Recognition of a bacterial NIPSNAP domain by a helical minibinder

A phenylalanine on one of the target's helices lies among several side chains of the starting binder, surrounded by a mixture of nonpolar and charged neighbours. The target is a bacterial NIPSNAP domain-containing protein, and the binder is a helical chain of 79 residues. All structures here are predicted, and every verdict on binding is computed from their interfaces rather than measured.

Target sequence: MYVIREVLNCKPGKVRQMVEKFRSISTVLKEMGQEPLRVLTDVTGEPYWTIVAEARVEKIDDFFAMEQNLMTNETLRKTMADYHDLVDRGRREIYRLES

Starting binder: GINLEDLSDDEREEVLIRLAQLSHYYMFFIFGNMLDPKNYELSKKDRKKFKKEVKKHEDISDEEFDELLDLLQEVLRSQ

The predicted pose of the binder on its target:
Amino acid sequence: MYVIREVLNCKPGKVRQMVEKFRSISTVLKEMGQEPLRVLTDVTGEPYWTIVAEARVEKIDDFFAMEQNLMTNETLRKTMADYHDLVDRGRREIYRLES
Amino acid sequence: GINLEDLSDDEREEVLIRLAQLSHYYMFFIFGNMLDPKNYELSKKDRKKFKKEVKKHEDISDEEFDELLDLLQEVLRSQ
């Protein structure tokens, strides 16, 4: 099982808008019978204005299937259209779940 | 080129993990530019723009990028 983390460094004051976008993604995932994302924001460690969204998948294939479904969802395409105005940079981290 | 159907289950998973790194950038590039590429295939113009964006964050050659992107687009089409 894998944990896939999206770590997005948002522009100052923009993290709340990104939280709402990831909540919308979780609503769509839930409608598809999947677990919602775990959404986190910085307290320490990462810079200010950081959002983390985690997904759990058994196989990497399952992640690509989820990603394809999200990319073709019209509501999410509209919701994510202004992402460039909110985020400076991001990365994806992949961990194997050991327990 | 790599053909995913010829790989063992373990080899396929390793390739998919590498592609998952690239798909992070691809997904946000699609969303952020309001693109709807036919069969997930970026236009020549958008491919160049996407390559520049990825190379800001990853140490990847042009040849490696082109190979991985072709493979990613094929994976997304097969889902």

That phenylalanine is the target's Phe64. The site continues along the target's helices through Met71, Arg77 and Met80, and across strands bearing Tyr2, Glu6 and Arg92. The binder's first helix supplies most contacts, assisted by the following loop and the third helix. Each trial mutates the best binder so far, called the template.

1. R12Q and Y26F, both in the first helix, together leave predicted affinity about the same. In the template, Arg12 forms a salt bridge with the target's Asp61, and Tyr26 rests against the target's Met71. The mutations remove a charge and a hydroxyl, but the variant's placement is too uncertain to show what becomes of these contacts. Neither is kept.

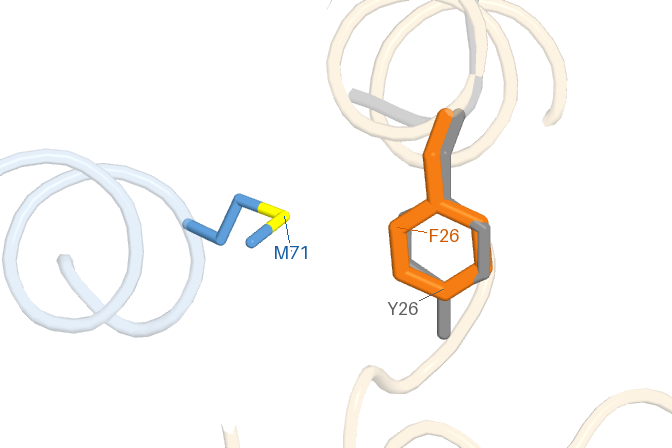
Y26F near the target's Met71, with the old side chain gray, the new one orange and target residues blue. These views use one predicted model apiece and draw its polar contacts as dashes; some don't hold up in repeat predictions, and the text doesn't count them.

2. L16Y in the first helix, L72A in the third and Q79A at the chain's end are predicted to weaken binding. All three original side chains touch the target's Phe64, and Leu16 also meets its Ile60. Enlarging one while shortening the others may spoil the nonpolar fit, although no reliable model of this complex is available to confirm it. The template stands.

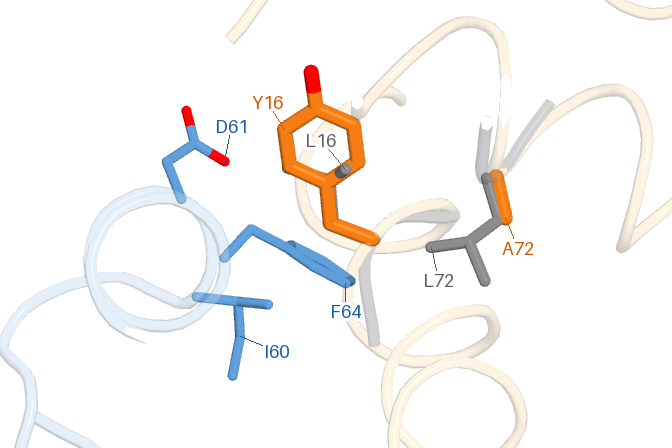
L16Y and L72A with the target's Ile60, Asp61 and Phe64.

3. D36R, in the loop after the first helix, is expected to help. Asp36 lies against the target's Arg77. Arginine keeps that contact, despite the like charge, and adds a salt bridge to the target's Glu74, a plausible source of the gain. The variant becomes the template.

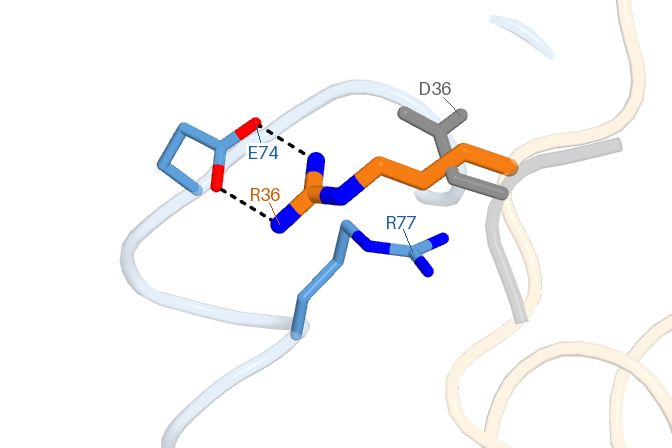
D36R with the target's Glu74 and Arg77.

4. With H57Q in the second helix and L76Y in the third, predicted affinity is higher. Gln57 only grazes the target's Gly90, where histidine had no steady partner. Tyr76 retains leucine's contact with the target's Met71 and its backbone hydrogen bond to Gln68, while adding packing on Phe64 and a hydrogen bond to Glu67. A ring with a hydroxyl suits such a mixed surface, though the trial does not separate the mutations. Both are carried forward.

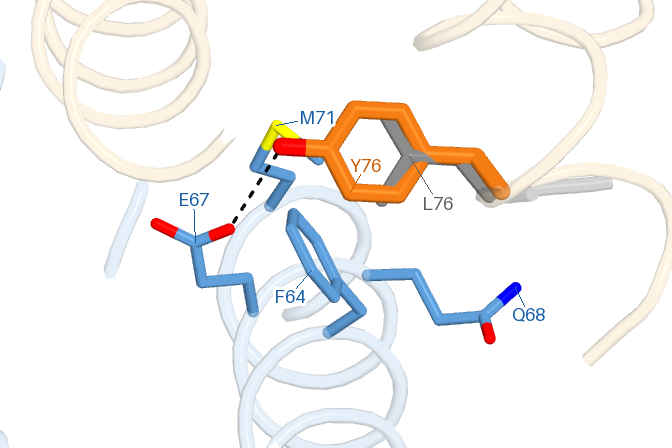
L76Y with the target's Phe64, Glu67, Gln68 and Met71.

5. A20P, midway along the first helix, makes no appreciable difference to predicted binding. Proline preserves alanine's backbone hydrogen bond to the target's Arg92 and packs on Arg92 and Ile94. Other contacts shift, including a loss between the binder's His24 and the target's Arg91, so gains and losses may cancel. Alanine stays.

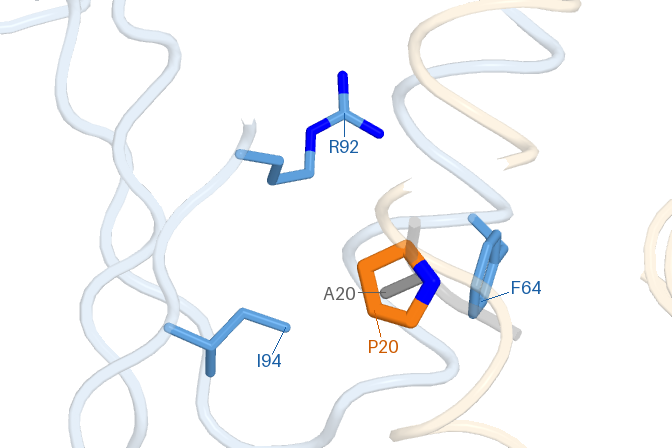
A20P with the target's Phe64, Arg92 and Ile94.

6. R36D restores the original loop residue, and predicted affinity is essentially unchanged. The salt bridge to the target's Glu74 disappears, while contact with its Arg77 persists. This tempers trial 3: the bridge comes with an unfavorable pairing of arginines, and its net worth appears small or dependent on the rest of the binder. The template keeps Arg36.

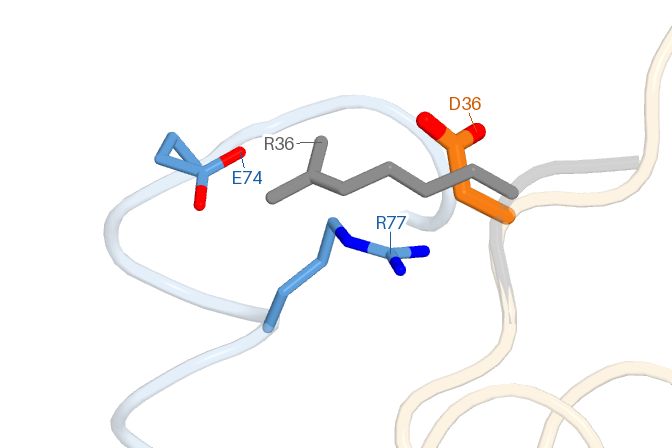
R36D with the target's Glu74 and Arg77.

7. R12K and F31Y, near opposite ends of the first helix, are expected to hurt. Lys12 scarcely reaches the target's Asp61, losing arginine's salt bridge. Phe31 sits among the target's Leu70, Met71, Arg77 and Met80; tyrosine trades the packing on Leu70 for a hydrogen bond to its backbone. Either the lost ion pair or a hydroxyl in largely nonpolar surroundings could be responsible. Both are discarded.

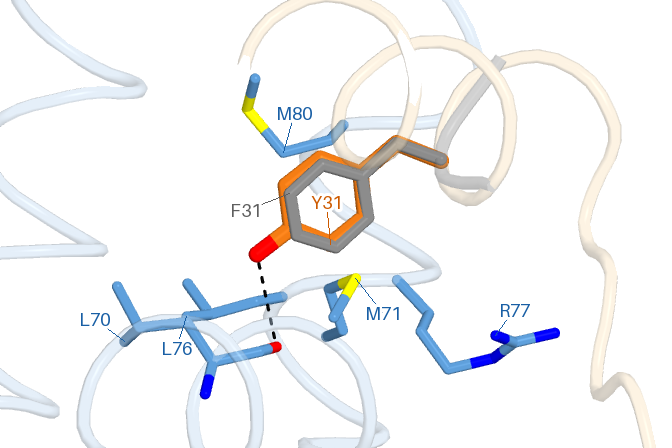
F31Y with the target's Leu70, Met71, Leu76, Arg77 and Met80.

8. S23G in the first helix and M34G in the loop have little effect on predicted affinity. Ser23 hydrogen-bonds to the target's Glu67 and Arg92, while Met34 packs on its Ala81 and bonds through the backbone to Arg77. The glycines give up nearly all of this, although the binder's His24 gains a hydrogen bond to the backbone of the target's Arg91. The lost contacts seem dispensable here, but the template is retained.

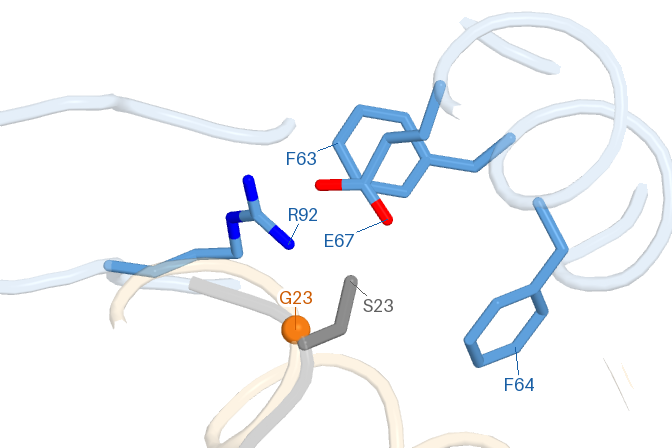
S23G with the target's Phe63, Phe64, Glu67 and Arg92.

9. L16M, alone in the first helix, is predicted to strengthen binding. Methionine covers the target's Ile60 and Phe64, as leucine does. The binder's Ala20 now meets both as well, while its Ile17 loses touch with Ile60. A flexible, unbranched side chain may let the helix settle more comfortably onto this patch. Met16 joins the template.

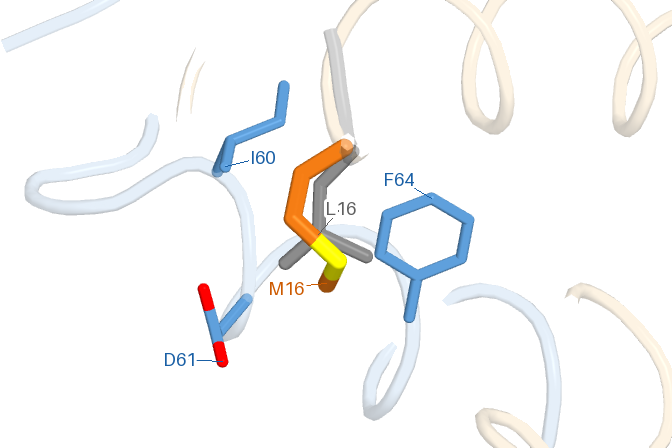
L16M with the target's Ile60, Asp61 and Phe64.

10. Predicted affinity is much lower with S23E in the first helix. Serine hydrogen-bonds to both the target's Glu67 and its Arg92. Glutamate forms a salt bridge with Arg92 and touches Phe64, but brings negative charge close to Glu67. The binder's Tyr26 also loses the target's Met71, and its Met27 loses Glu67. In this template, repulsion and disturbed packing may outweigh the bridge. Serine remains.

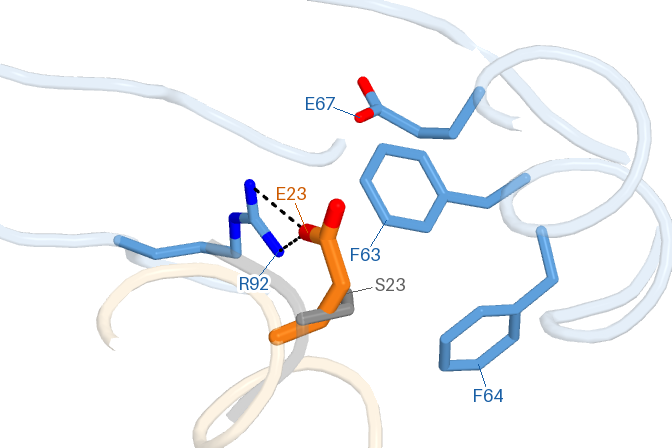
S23E with the target's Phe63, Phe64, Glu67 and Arg92.

11. M27V in the first helix, M34Q in the loop and E53Y in the second helix are together expected to help. The smaller Val27 maintains contact with the target's Glu67 and Met71. Gln34 still rests on the target's Ala81 and offers a side-chain hydrogen bond to the backbone of Arg77. Tyr53 packs on the target's His84, where glutamate had no stable contact. The binder's Tyr25 and Asn33 also gain hydrogen bonds, to the target's Gly90 backbone and His84 respectively. The broader interface may explain the result, and all three mutations are adopted.

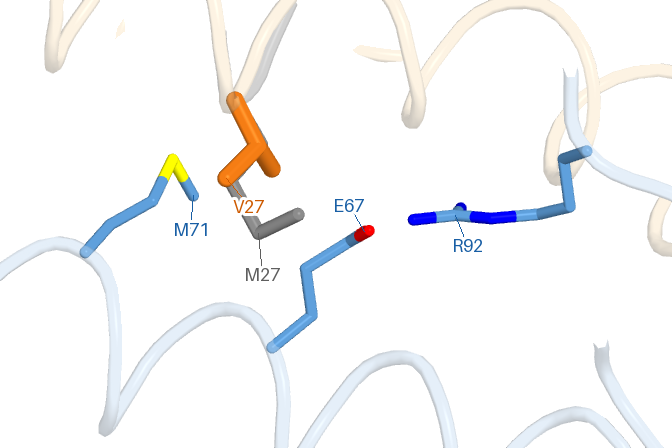
M27V with the target's Glu67, Met71 and Arg92.

12. L19Y, in the first helix, is predicted to weaken binding. Leucine and tyrosine both pack on the target's Phe64, so the contacts do not explain the difference. The larger, more polar side chain may simply fit less well. Leu19 is retained.

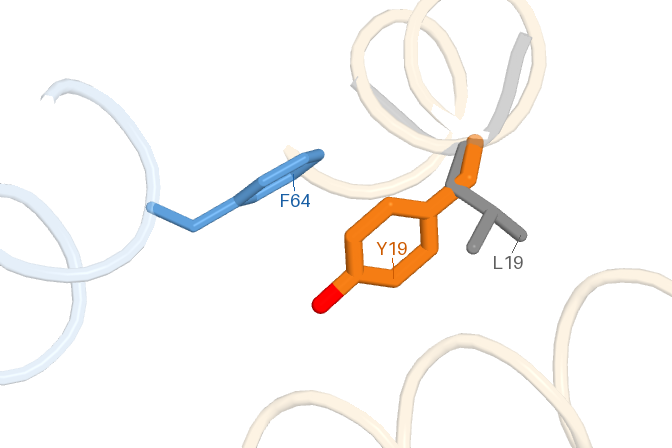
L19Y with the target's Phe64.

13. F29S in the first helix, Q34W in the loop and Q57M in the second helix lower predicted affinity. Position 29 only brushes the target's His84 in either form. Trp34 packs on His84 but abandons glutamine's contacts with the target's Ala81 and Arg77 backbone. Met57 loses the packing on the target's Arg89 and the hydrogen bond to the Gly90 backbone that Gln57 has by now acquired. The binder's His24 and Tyr25 also lose hydrogen bonds to that strand, suggesting a cost in polar recognition. None is kept.

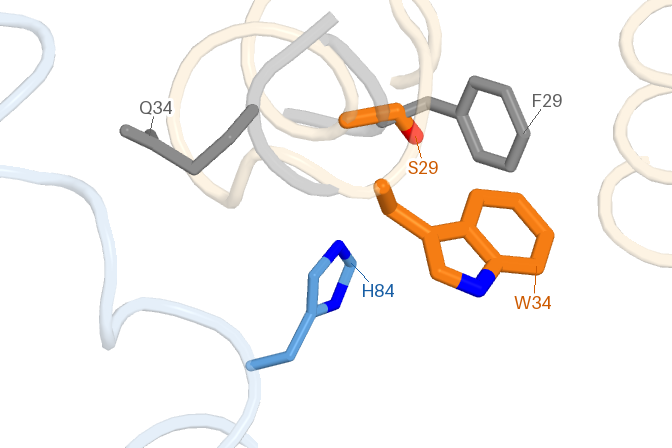
Q34W and F29S near the target's His84, with the old binder laid onto the new pose.

14. S23E returns, with Y25H in the same helix and L35V in the loop, and predicted affinity is higher. Glu23 again touches the target's Phe64 and pairs with its Arg92, close to Glu67. His25 gives up tyrosine's hydrogen bond to the target's Gly90 backbone, while Val35 preserves leucine's backbone bond to Arg77. Since glutamate's own contacts match those in trial 10, the different outcome probably reflects its surroundings. The neighbouring Val27 may leave more room than methionine, or the accompanying mutations may compensate. All three enter the template.

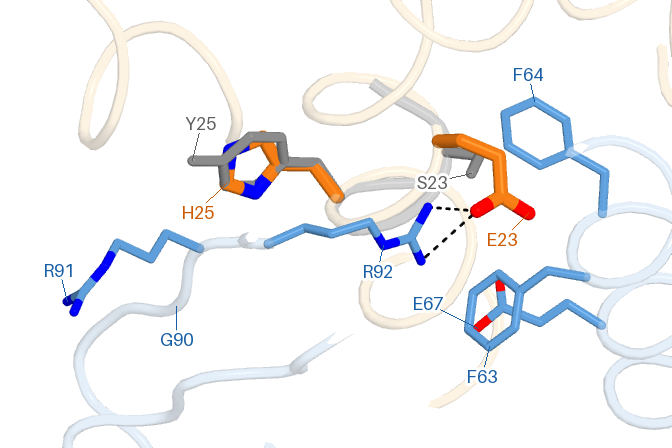
S23E and Y25H with the target's Phe63, Phe64, Glu67, Gly90, Arg91 and Arg92.

15. H24W in the first helix and R36L in the loop are expected to hurt badly. His24 lies across the target's strands, hydrogen-bonding to Glu6 and the Arg91 backbone. Tryptophan extends the packing to the target's Leu8 but makes neither bond. Leu36 loses the salt bridge to the target's Glu74 and most contact with Arg77. Because trial 6 gives up that bridge without penalty, suspicion falls on position 24, though it is not tested alone. The template stands.

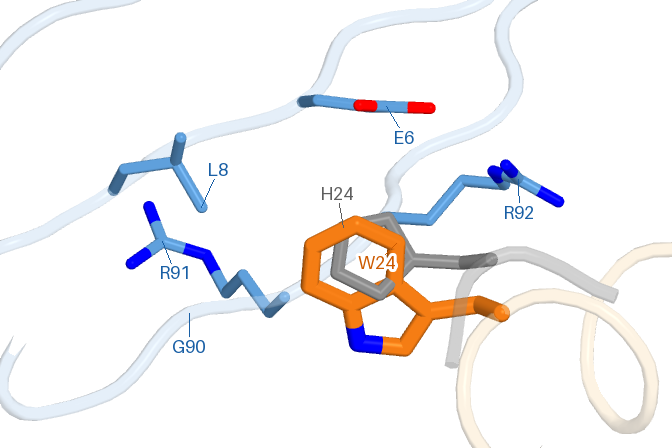
H24W with the target's Glu6, Leu8, Gly90, Arg91 and Arg92.

16. I17L and R18E, adjacent in the first helix, are predicted to strengthen binding. Ile17 touches only the target's Ile60, whereas leucine also reaches its Tyr2 and Ile94. Position 18 has no steady target contact before or after. Fuller nonpolar packing is the visible explanation, although an indirect effect of the charge reversal remains possible. Both are carried forward.

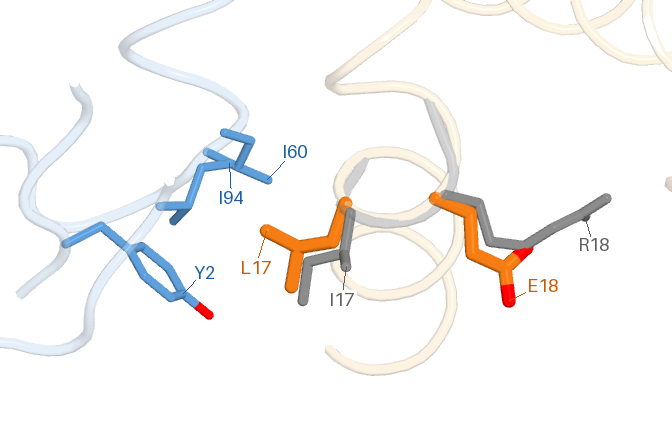
I17L and R18E with the target's Tyr2, Ile60 and Ile94.

17. With M16N, H24Q and V27D, all in the first helix, predicted affinity is far lower. In the template, Met16 covers the target's Ile60, Asp61 and Phe64, His24 bonds to its strands, and Val27 meets its Glu67 and Met71. The variant cannot be placed reliably. Polar groups on nonpolar patches, the loss of histidine's ring and an acid near Glu67 are all plausible liabilities. The mutations are dropped.

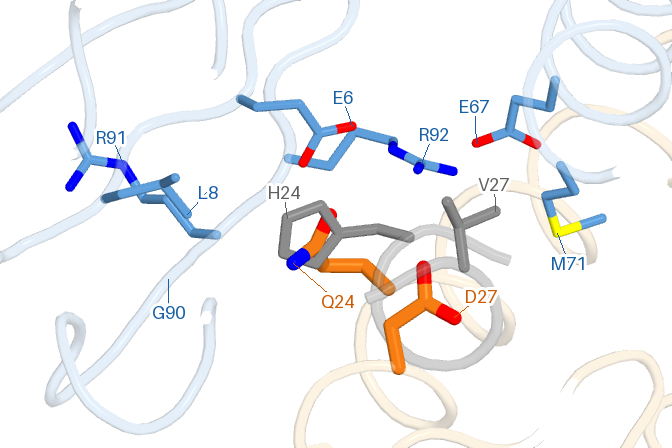
H24Q and V27D with the target's Glu6, Leu8, Glu67, Met71, Gly90, Arg91 and Arg92.

The best design overall is the template from trial 16. Its predicted affinity is far higher than that of the starting binder, and its interface is modelled with confidence.

Final binder: GINLEDLSDDEREEVMLELAQLEHHYVFFIFGNQVRPKNYELSKKDRKKFKKYVKKQEDISDEEFDELLDLLQEVYRSQ

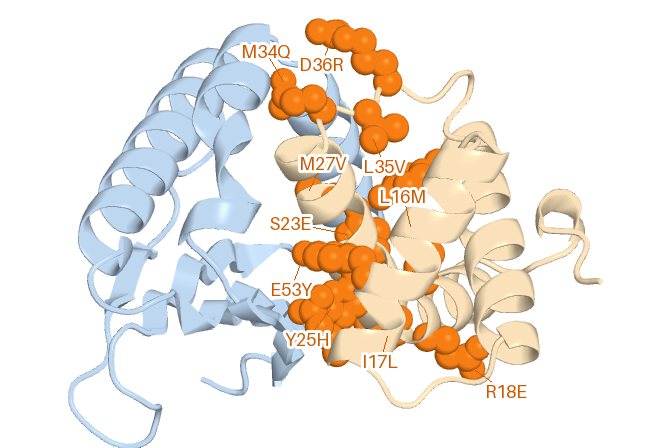
The final complex, with the target pale blue, the binder pale orange and side chains that differ from the start shown as orange spheres.

The predictions favor a binder that covers the target's nonpolar patches with moderately sized side chains. Met16, Leu17 and Leu19 serve the region around the target's Ile60 and Phe64, supported by Leu72 and Val75. Tyr26, Val27, Phe31 and Tyr76 gather around the target's Met71, and Phe28 reaches toward its Leu8, Met80 and Tyr83. Among polar contacts, the models favor keeping His24 against the target's Glu6 and Arg91 backbone, Gln57 at its Gly90 backbone, and Arg12 opposite its Asp61, though none of these is isolated by a single mutation.

The binder's positions 20, 34 and 36 tolerate some variation, while glutamate at 23 is favored only in a suitable background. The predictions argue against tyrosine at 19 and, less directly, against tyrosine or asparagine at 16, aspartate at 27, tryptophan at 34, or replacing His24. Extra bulk or a new salt bridge is no guarantee of higher predicted affinity when neighbouring contacts are lost.